# Antibody Fv substitutions against signal peptidase I

The target is signal peptidase I from Mesangiospermae.

Target sequence: MFLLWSTFSEIRFIPSSSMFPTLRVGDRIIIEKVVYLDENFSIARALLSSHSRASYFFRSPAINDIVTFRAPEQEPGFAKDSVFIKRIVAKAGDLVQVRDGSLYVNGVAQVENFIAERPSYTSNLTYVPKGHVYVLGDNRNNSYDSHNWGPLPMDKIVGKYVMCCYRPSNH

Starting Fv, numbered sequentially along each chain: VH: QVQLVQSGAEVKKPGASVKVSCKAFGYTFTYRFIHWVRQAPGQGLEWVGWISPYNGNTKYAQKFQGRVTMTRDTSISTAYMELSRLRSDDTAVYYCARNVWSDDYGYLDVWGQGTMVTVSS VL: DIQMTQSPSSVSASVGDRVTIACRASQDIVYLLNWYQQRPGKAPQLLIYAADSLYSGVPSRFSGSGSGTDFTLTINSLQPEDFATYYCQQSFDIRFTFGGGTKLEIK

A model of the two together, with the target as the first chain:
């Protein structure tokens, strides 16, 4: 149990304020190592990977999952080891826009009690394509996320936040 | 090879406008913010603002709000900064720089060569 | 806005010296601070990010430290190419701000 769990999880340090107040700089967090797949691909992968590891490695994207991911494109010598953490706020097929201080998904204003403050920007009206999610930081006005660079390919997701296991007292 | 190439030097009279271009090479232009930073002769670096090439959203330093407009043309991977109602104290080298996201807003890893804008009567 | 204050504004030193440059933020920015070097007539170049992380290709004689509001850049055993102006820059807020700069001159 412990050895299998440690194979599928890791502890990571939080280096940014983009997920404030949910995560704070200096936090140590437990990340489950995952592969996010769309529903049709997930079904096919589960059937092909009926070994015990497949059920723990594969997830369908869920709204409010907090995920770690690599940059969509990295060139040799630049940022290739960088890992980011953001919240999934929309999935494939959703129509997304931030406007008038709120996130709208499919025309419905979202009530989001976990954000630091209401967003002060307007984003493009965006359809989330198949194989993608839309991610935002909980510190909406101080986050580099999908409102800046568009939907995130799910194959860039490398982990899912489970819990904070250490928080420095000065943060 | 990643690089940013800026338009050439400009000489302007007070009250005019200037538009500086910054063309990106060697990476996906829409994935990185472009920042504009200026430096008056003998002075330090002053942040002017940023633009998201993906959606055209901008943020400007309060000092420039109302006088600066940042735009981009994704079909040619080019960002622009236009500064209006020029004054003699706008004389500076204007740099564009690429943002790399690793932490919250990260750092500026690649800079253009700079564009000298001289404002004189 | 987050204001960045650098000191000293200039320093004279000799090749082989150790130099320390300070940067103070007007609020707690944790460790979200970058250092740039600008040689005369050139664009700035990144030296250090996240307070203490050396950017690719930067010599190990450069080091950064600090957290909260107080940060330092240290150059051990100065080389001729190190005579330049150094700027700190906070990345805690999307609206970047730079320190006033520290000019390092040859004695």
């Amino acid at each position: 149990m412990f050895l299998l769990w440690s194979t599928f999880s890791e502890i990571r340090f939080i280096p940014s304020s983009s997920m404030f107040p949910t995560l704070r700089v200096g936090d140590r967090i437990i990340i489950e190592k995952v592969v996010y797949l769309d529903e049709n691909f997930s079904i096919a992968r589960a059937l092909l990977s009926s070994h015990s590891r497949a059920s723990y490695f594969f997830r369908s994207p869920a709204i409010n999952d907090i995920v770690t991911f690599r940059a969509p494109e990295q060139e040799p010598g630049f940022a290739k080891d960088s890992v980011f953490i953001k919240r999934i706020v929309a999935k494939a097929g959703d129509l997304v826009q931030v406007r008038d201080g709120s996130l709208y998904v499919n025309g419905v204003a979202q009530v989001e009690n976990f954000i630091a403050e209401r967003p002060s920007y307007t984003s493009n009206l965006t359809y989330v394509p198949k194989g993608h999610v839309y991610v935002l930081g909980d510190n909406r006005n101080n986050s580099y996320d999908s409102h800046n660079w568009g939907p995130l390919p799910m194959d860039k997701i490398v982990g899912k936040y489970v819990m904070c296991c250490y928080r420095p007292s000065n943060h | 090879q990643v690089q940013l190439v800026q338009s050439g030097a400009e000489v302007k009279k007070p009250g005019a406008s200037v538009k500086v271009s910054c063309k990106a090479f060697g990476y996906t232009f829409t994935y990185r913010f472009i920042h504009w930073v200026r430096q008056a002769p003998g002075q330090g670096l002053e942040w002017v603002g940023w633009i998201s090439p993906y959606n055209g959203n901008t943020k400007y330093a309060q000092k420039f709000q109302g006088r600066v407009t940042m735009t981009r043309d994704t079909s040619i991977s080019t960002a622009y900064m236009e500064l209006s109602r020029l004054r003699s104290d706008d004389t500076a080298v204007y740099y564009c720089a690429r943002n790399v996201w690793s932490d919250d807003y990260g750092y500026l890893d690649v800079w253009g060569q700079g564009t000298m804008v001289t404002v004189s009567s | 806005d987050i204001q960045m204050t650098q000191s000293p504004s200039s320093v004279s030193a000799s090749v082989g010296d150790r130099v320390t440059i300070a940067c103070r933020a007007s609020q707690d920015i944790v460790y979200l601070l970058n250092w740039y070097q600008q040689r005369p007539g050139k664009a700035p170049q990144l030296l250090i990010y996240a307070a203490d992380s050396l950017y690719s290709g930067v010599p190990s004689r450069f080091s950064g430290s600090g957290s909260g509001t107080d940060f330092t850049l240290t150059i051990n055993s100065l080389q001729p190419e190190d005579f330049a102006t150094y700027y700190c820059q906070q990345s805690f807020d999307i609206r970047f701000t730079f320190g006033g700069g520290t000019k390092l001159e040859i004695k």

All structures and binding effects here are model predictions, and experiments might show something different.

## Mutant 1

Heavy-chain Tyr54→Thr/Asp104→Gln alters two loops. In CDR-H2, Tyr54 lies against target Asn148, Trp149 and Gly150, while Asp104 in CDR-H3 grazes target Ser16. The pair is predicted to be damaging, so the starting design remains the current lead. No reliable binding pose emerges. Lost ring packing is a possible cause, though either substitution could be responsible.

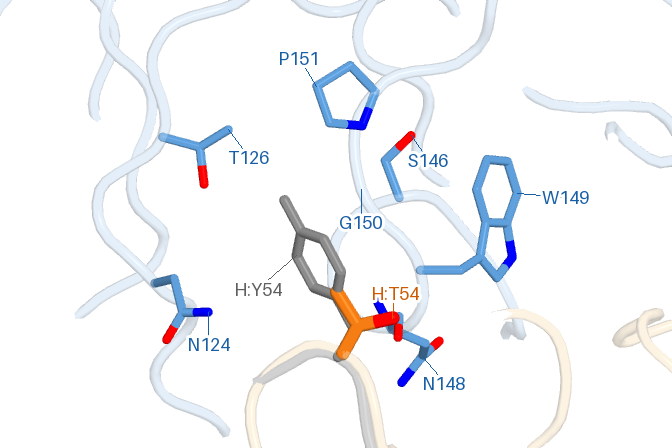
Heavy-chain Tyr54→Thr is overlaid on the earlier pose near target Asn148 and Trp149, with the old side chain gray, the new orange and the target blue. In every panel, a dashed line is a polar contact in that particular model; the text counts only contacts that most of the models share.

## Mutant 2

Heavy-chain Ser52→Tyr enlarges a CDR-H2 residue that hydrogen-bonds to the backbone of target Asn148. The result is a large predicted loss. The antibody cannot be placed with confidence, probably because a position so near the target backbone has no room for a ring.

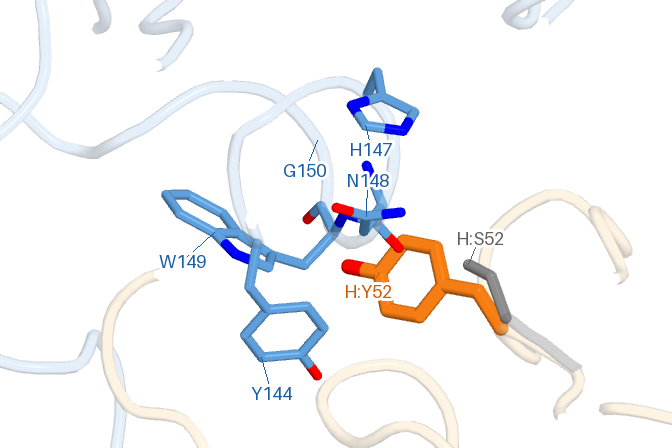
Heavy-chain Ser52→Tyr is overlaid on the earlier pose near target His147 and Asn148.

## Mutant 3

In heavy-chain Thr30→Ile/Tyr54→Ser, both original residues meet target Asn148 and Trp149, Thr30 of CDR-H1 lightly and Tyr54 closely. This mutant is expected to hurt binding. Its pose is uncertain. Serine keeps a hydroxyl but presumably cannot replace the ring's surface, and isoleucine's share is unknown.

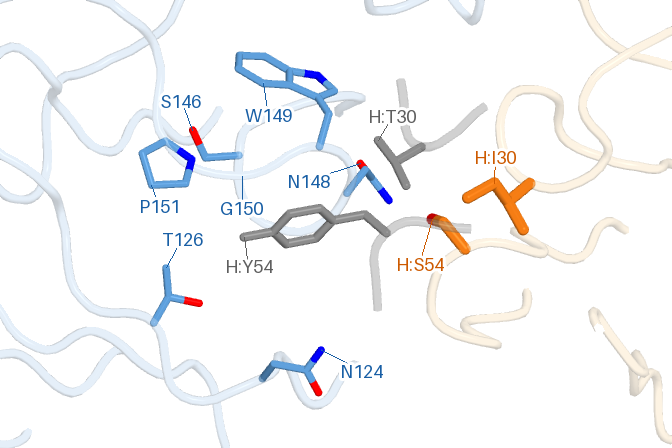
Heavy-chain Thr30→Ile/Tyr54→Ser appears with target Asn148, Trp149 and Gly150.

## Mutant 4

Heavy-chain Tyr54→Arg changes only the residue covering target Asn148 through Gly150. It is predicted to destabilize the complex severely. No dependable pose is found, suggesting that a flexible, charged side chain is a poor substitute for an aromatic face here.

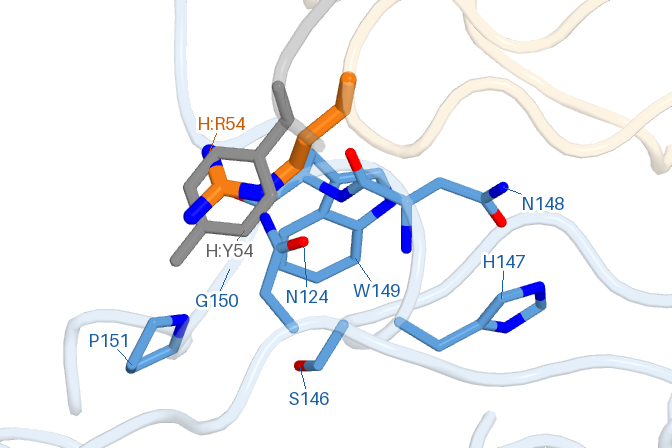
Heavy-chain Tyr54→Arg is shown beside target Asn148, Trp149 and Gly150.

## Mutant 5

Heavy-chain Thr28→Asn/Trp101→Gly replaces a CDR-H1 threonine hydrogen-bonded to target Glu73 and a CDR-H3 tryptophan nestled among target Ala71, Pro72, Phe84 and Tyr144. A large predicted loss follows, with no trustworthy pose. Glycine may leave this nonpolar patch uncovered and loosen the loop, although Asn28 could also contribute.

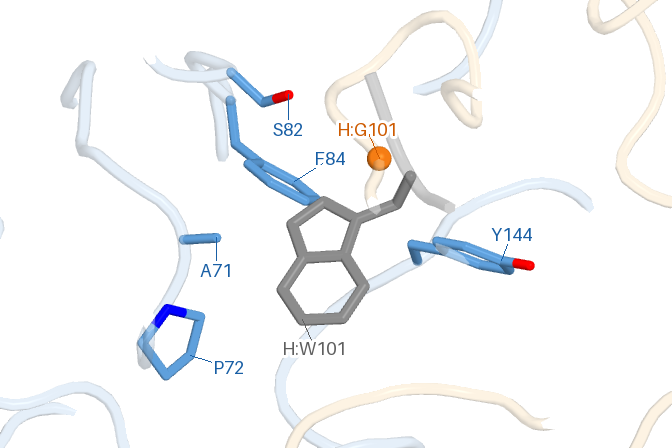
Heavy-chain Trp101→Gly is drawn with target Pro72, Phe84 and Tyr144.

## Mutant 6

Heavy-chain Asn55→Ser shortens a CDR-H2 side chain that hydrogen-bonds to the backbone of target His147. The substitution is predicted to be advantageous, and this mutant becomes the current lead. Ser55 only brushes target Asn124 and His147, but heavy-chain Asp104 and Tyr105 gain hydrogen bonds to target Ser16 and Asn142, respectively. The smaller residue may let the antibody settle in a way that suits CDR-H3.

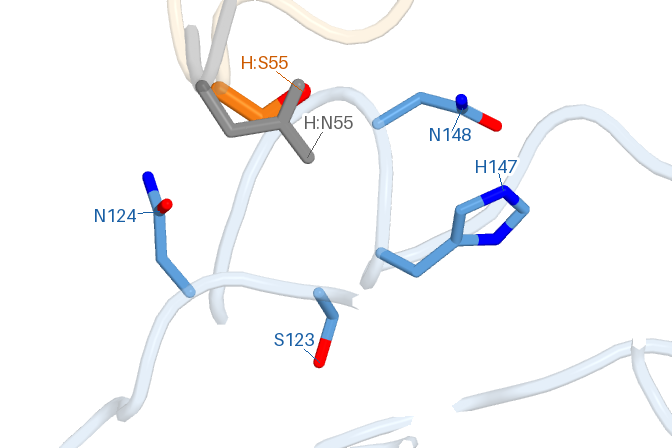
Heavy-chain Asn55→Ser appears beside target Asn124 and His147.

## Mutant 7

Heavy-chain Phe33→Asn/Ser102→Leu removes a CDR-H1 ring resting on target Tyr144 and Asn148 and enlarges a CDR-H3 serine skimming target Ser82 and Phe84. The pair is predicted to be tolerated, with little net change, and is not kept. Asn33 hydrogen-bonds to target Tyr144, perhaps offsetting the lost ring, while Leu102 makes only glancing contact.

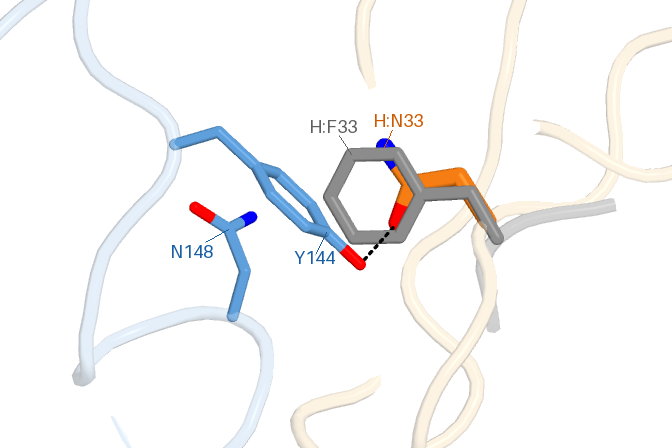
Heavy-chain Phe33→Asn is shown with target Tyr144 and Asn148.

## Mutant 8

Heavy-chain Phe33→Tyr/Ser55→Asn adds a hydroxyl to the ring against target Tyr144 and Asn148 and reverts the serine near target His147. It is expected to hurt binding badly. Tyr33 hydrogen-bonds to target Asn148 and Asn55 regains its backbone bond, but heavy-chain Asp104 loses target Ser16. Undoing the earlier gain probably explains part of the result; added local hydrogen bonds need not improve the whole interface.

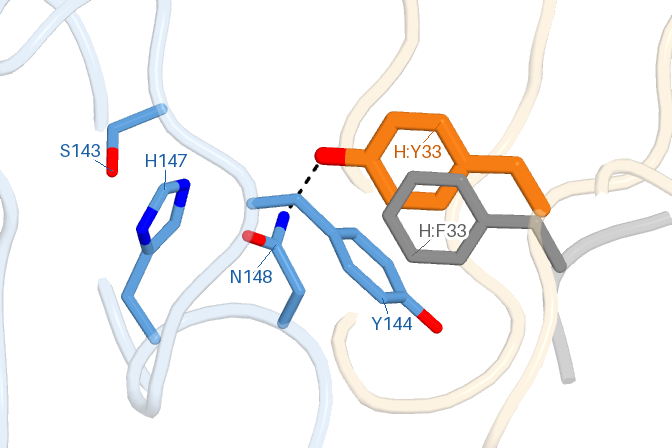
Heavy-chain Phe33→Tyr is drawn near target Tyr144 and Asn148.

## Mutant 9

Heavy-chain Asn99→Gly/light-chain Ile94→Leu changes a CDR-H3 residue without a consistent target partner and a CDR-L3 residue whose backbone hydrogen-bonds to target Asn142. Predicted binding is essentially unchanged, and the current lead stays. Leu94 now rests against Asn142. Heavy-chain Asp103 gains a salt bridge to target Lys86 while heavy-chain Trp101 loses target Phe84 and Trp149, so the effects may cancel.

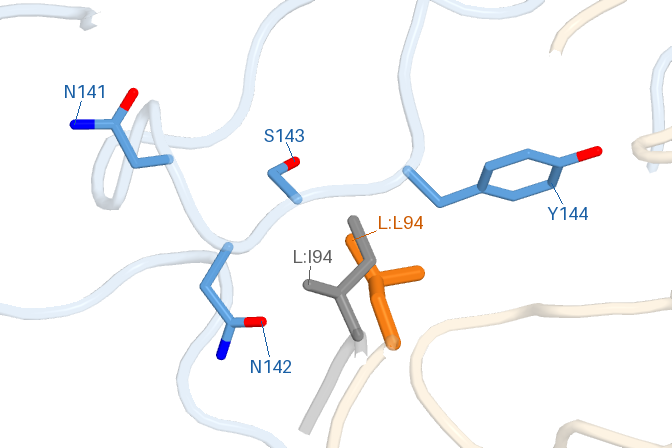
Light-chain Ile94→Leu appears with target Asn141 and Asn142.

## Mutant 10

Heavy-chain Trp101→Asp puts an acid in place of the ring contacting target Ala71, Pro72, Phe84, Tyr144 and Trp149. This is predicted to be highly damaging. The binding pose is unresolved, plausibly because burying a charge in this largely nonpolar patch is costly.

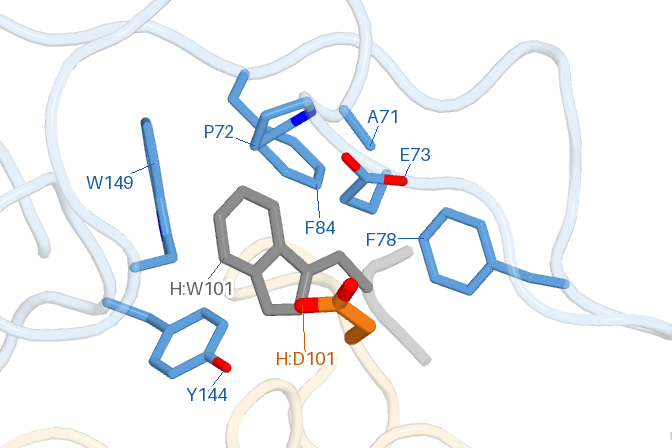
Heavy-chain Trp101→Asp is shown among target Pro72, Phe84, Tyr144 and Trp149.

## Mutant 11

In heavy-chain Asp109→Asn/light-chain Ile94→Leu, the CDR-H3 aspartate has no lasting target contact, and the isoleucine backbone bonds to target Asn142. A predicted gain makes this the current lead. Asn109 hydrogen-bonds to target Glu75, heavy-chain Arg32 forms a salt bridge with target Glu73, and Leu94 just reaches target Asn141. Removing a negative charge near this acidic loop is a plausible reason, though neither substitution is tested alone.

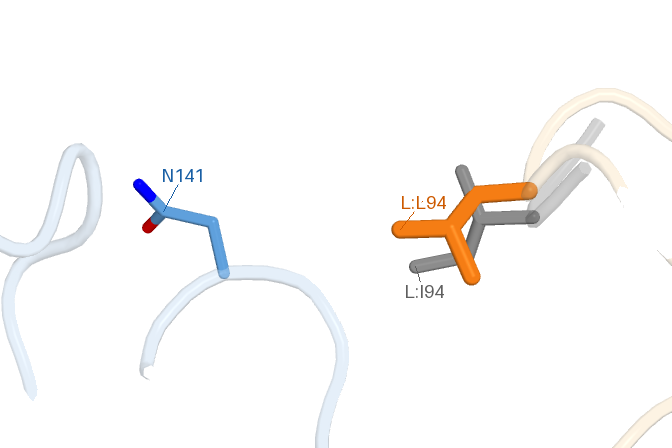
Light-chain Ile94→Leu appears near target Asn141, with the old binder overlaid on the new pose.

## Mutant 12

Heavy-chain Asn99→Gln lengthens a side chain that now grazes target Tyr144. It is predicted to destabilize the complex. Gln99 finds no regular partner, heavy-chain Tyr54 loses a hydrogen bond to target Thr126, and light-chain Tyr49 leaves target Phe78. The extra length may shift the fit at a cost that new contacts elsewhere do not repay.

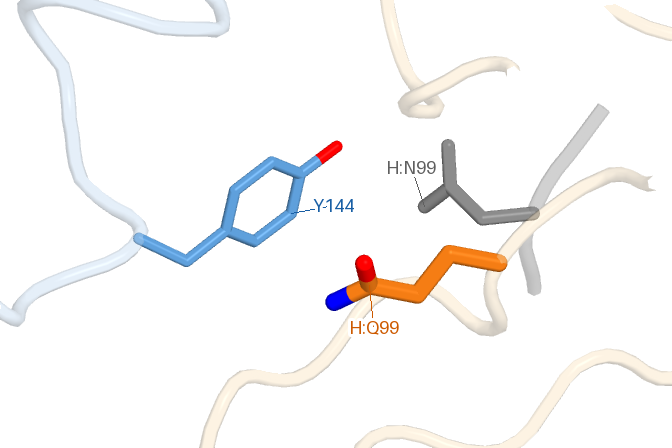
Heavy-chain Asn99→Gln is drawn with target Tyr144.

## Mutant 13

Heavy-chain Trp101→Pro/Tyr107→Phe changes two CDR-H3 aromatics. Trp101 covers target Phe69, Ala71, Pro72, Phe84, Tyr144 and Trp149, and Tyr107 leans on target Phe78. The pair is predicted to stabilize the complex and is carried into the current lead.

Pro101 retains contact with target Phe84 and Tyr144, and its backbone hydrogen-bonds to target Ser82. Phe107 stays on Phe78, while heavy-chain Asp104 gains packing and a hydrogen bond to the backbone of target Tyr144. Proline may hold the loop in a useful shape while staying nonpolar, unlike glycine or aspartate, but its effect cannot be separated from that of Phe107.

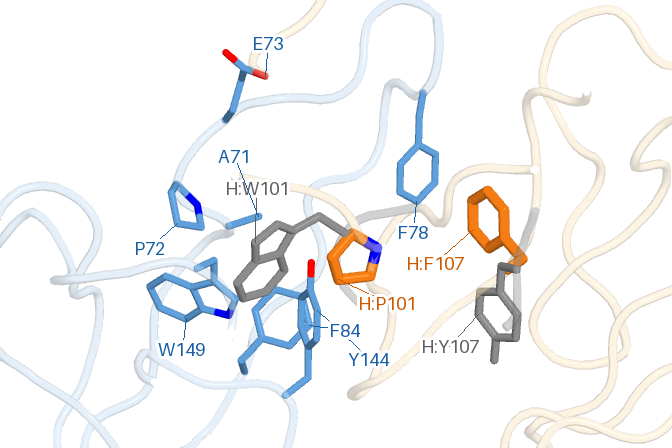
Heavy-chain Trp101→Pro/Tyr107→Phe is shown with target Phe78, Phe84 and Tyr144.

## Mutant 14

Heavy-chain Ser102→Met/light-chain Asp93→Ile replaces two marginal contacts, the serine's with target Ser82 and Phe84 and the CDR-L3 aspartate's with target Asn142. The predicted loss is large. Met102 enters the patch that Trp101 vacated, and Ile93 remains peripheral. Heavy-chain Pro101 loses target Tyr144 and heavy-chain Tyr105 loses its bond to target Ser143, so filling that space may displace CDR-H3. The light-chain substitution could also matter.

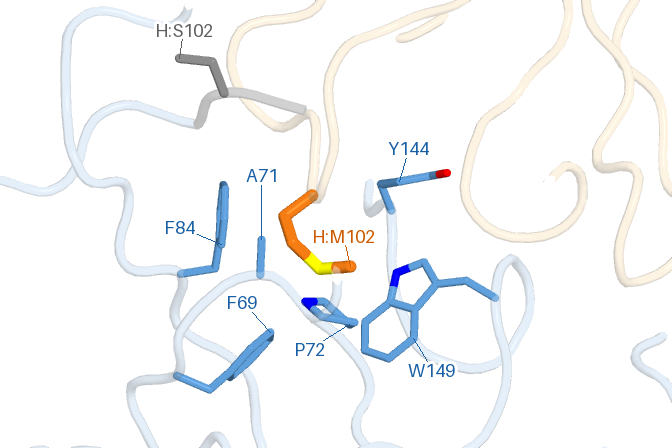
Heavy-chain Ser102→Met appears near target Phe69, Phe84 and Trp149, with the old binder overlaid on the new pose.

## Mutant 15

Heavy-chain Tyr54→Asn/light-chain Val30→Tyr removes one ring and adds another. Tyr54 now spans target Asn124 and Asn148 through Gly150 and hydrogen-bonds to target Thr126; Val30 in CDR-L1 contacts target Phe13 and Pro15. The combination is predicted to be very damaging. Asn54 makes new hydrogen bonds but gives up Trp149 and Gly150, while Tyr30 moves to target Val25 and Gly26. The polar contacts apparently fail to compensate for the original packing.

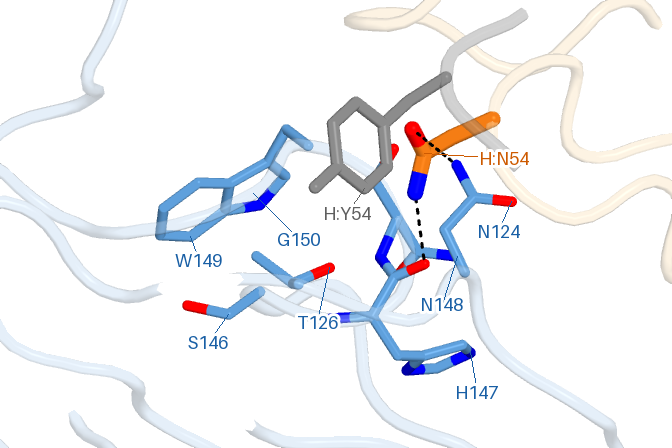
Heavy-chain Tyr54→Asn is drawn beside target Asn124, Asn148 and Trp149.

## Mutant 16

In heavy-chain Arg32→Lys/Ser102→Tyr, the CDR-H1 arginine pairs with target Glu75 and bonds to the backbone of target Glu73, while the serine skims target Ser82 and Phe84. The mutant is expected to hurt binding greatly. Lys32 keeps only the salt bridge. Tyr102 occupies the former tryptophan patch as heavy-chain Pro101 loses target Phe84. Both crowding and the missing hydrogen bond may contribute.

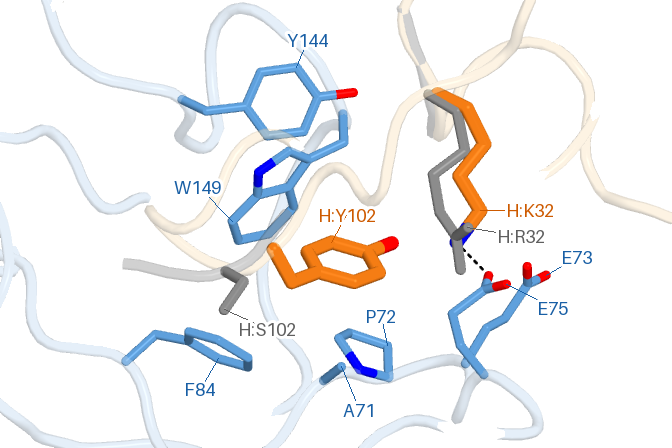
Heavy-chain Arg32→Lys/Ser102→Tyr appears with target Glu75 and Phe84, with the old binder overlaid on the new pose.

## Mutant 17

Heavy-chain Tyr54→Lys replaces the residue engaging target Asn124, Thr126 and Asn148 through Gly150. It is predicted to destabilize the complex strongly. Lysine still reaches Asn148 and Trp149 but loses Gly150 and the Thr126 hydrogen bond, and heavy-chain Asp104 disengages from target Tyr144. As with arginine, length seems unable to replace a flat, hydroxyl-bearing ring.

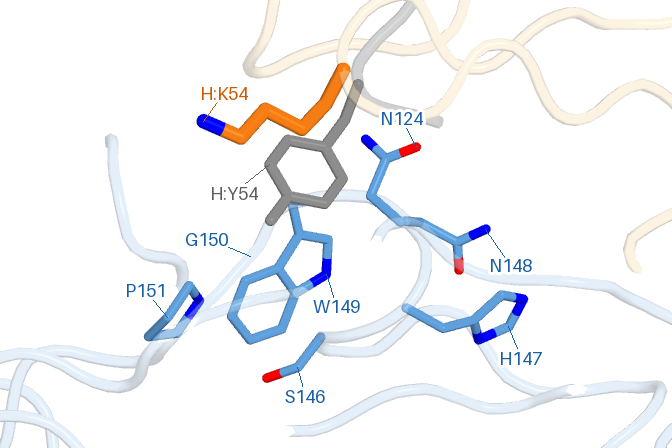
Heavy-chain Tyr54→Lys is shown near target Asn124, Trp149 and Gly150.

## Final design and what the predictions favor

Mutant 13 is the best overall, a large predicted gain over the start. It carries heavy-chain Asn55→Ser/Trp101→Pro/Tyr107→Phe/Asp109→Asn and light-chain Ile94→Leu.

Final Fv: VH: QVQLVQSGAEVKKPGASVKVSCKAFGYTFTYRFIHWVRQAPGQGLEWVGWISPYSGNTKYAQKFQGRVTMTRDTSISTAYMELSRLRSDDTAVYYCARNVPSDDYGFLNVWGQGTMVTVSS VL: DIQMTQSPSSVSASVGDRVTIACRASQDIVYLLNWYQQRPGKAPQLLIYAADSLYSGVPSRFSGSGSGTDFTLTINSLQPEDFATYYCQQSFDLRFTFGGGTKLEIK

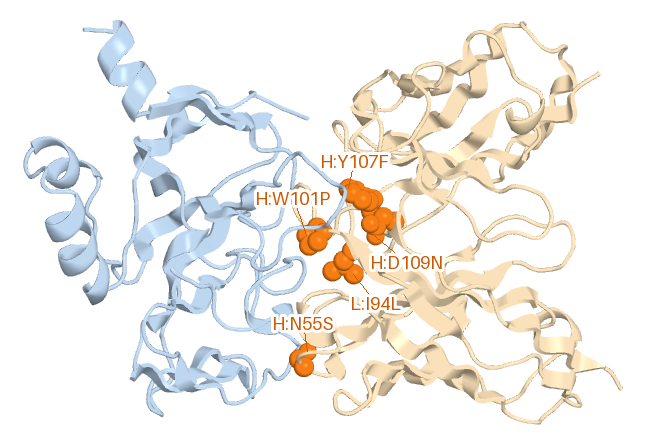
The final complex shows the target in pale blue, the binder in pale orange and side chains differing from the start as orange spheres.

The heavy chain carries most of the modelled interface. Against target Asn148 through Gly150, the predictions favor heavy-chain Tyr54 flanked by small serines at 52 and 55. Target Glu73 and Glu75 suit basic or neutral hydrogen-bond donors, supplied by heavy-chain Thr28, Arg32, Arg98 and Asn109. Around target Phe78, Phe84 and Tyr144, the favored CDR-H3 combines nonpolar Pro101 and Phe107 with a small Ser102, while its Asp104 pairs with target Lys86 and its Tyr105 covers target Asn142 through Tyr144. Light-chain Val30 and Tyr31 add packing against target Phe13 and Pro15.

In the heavy chain, the predictions argue against replacing Tyr54, adding bulk at 52, lengthening Asn99 or placing an acid at 101. Paired substitutions also caution, less firmly, against glycine at 101 and large residues at 102 next to Pro101.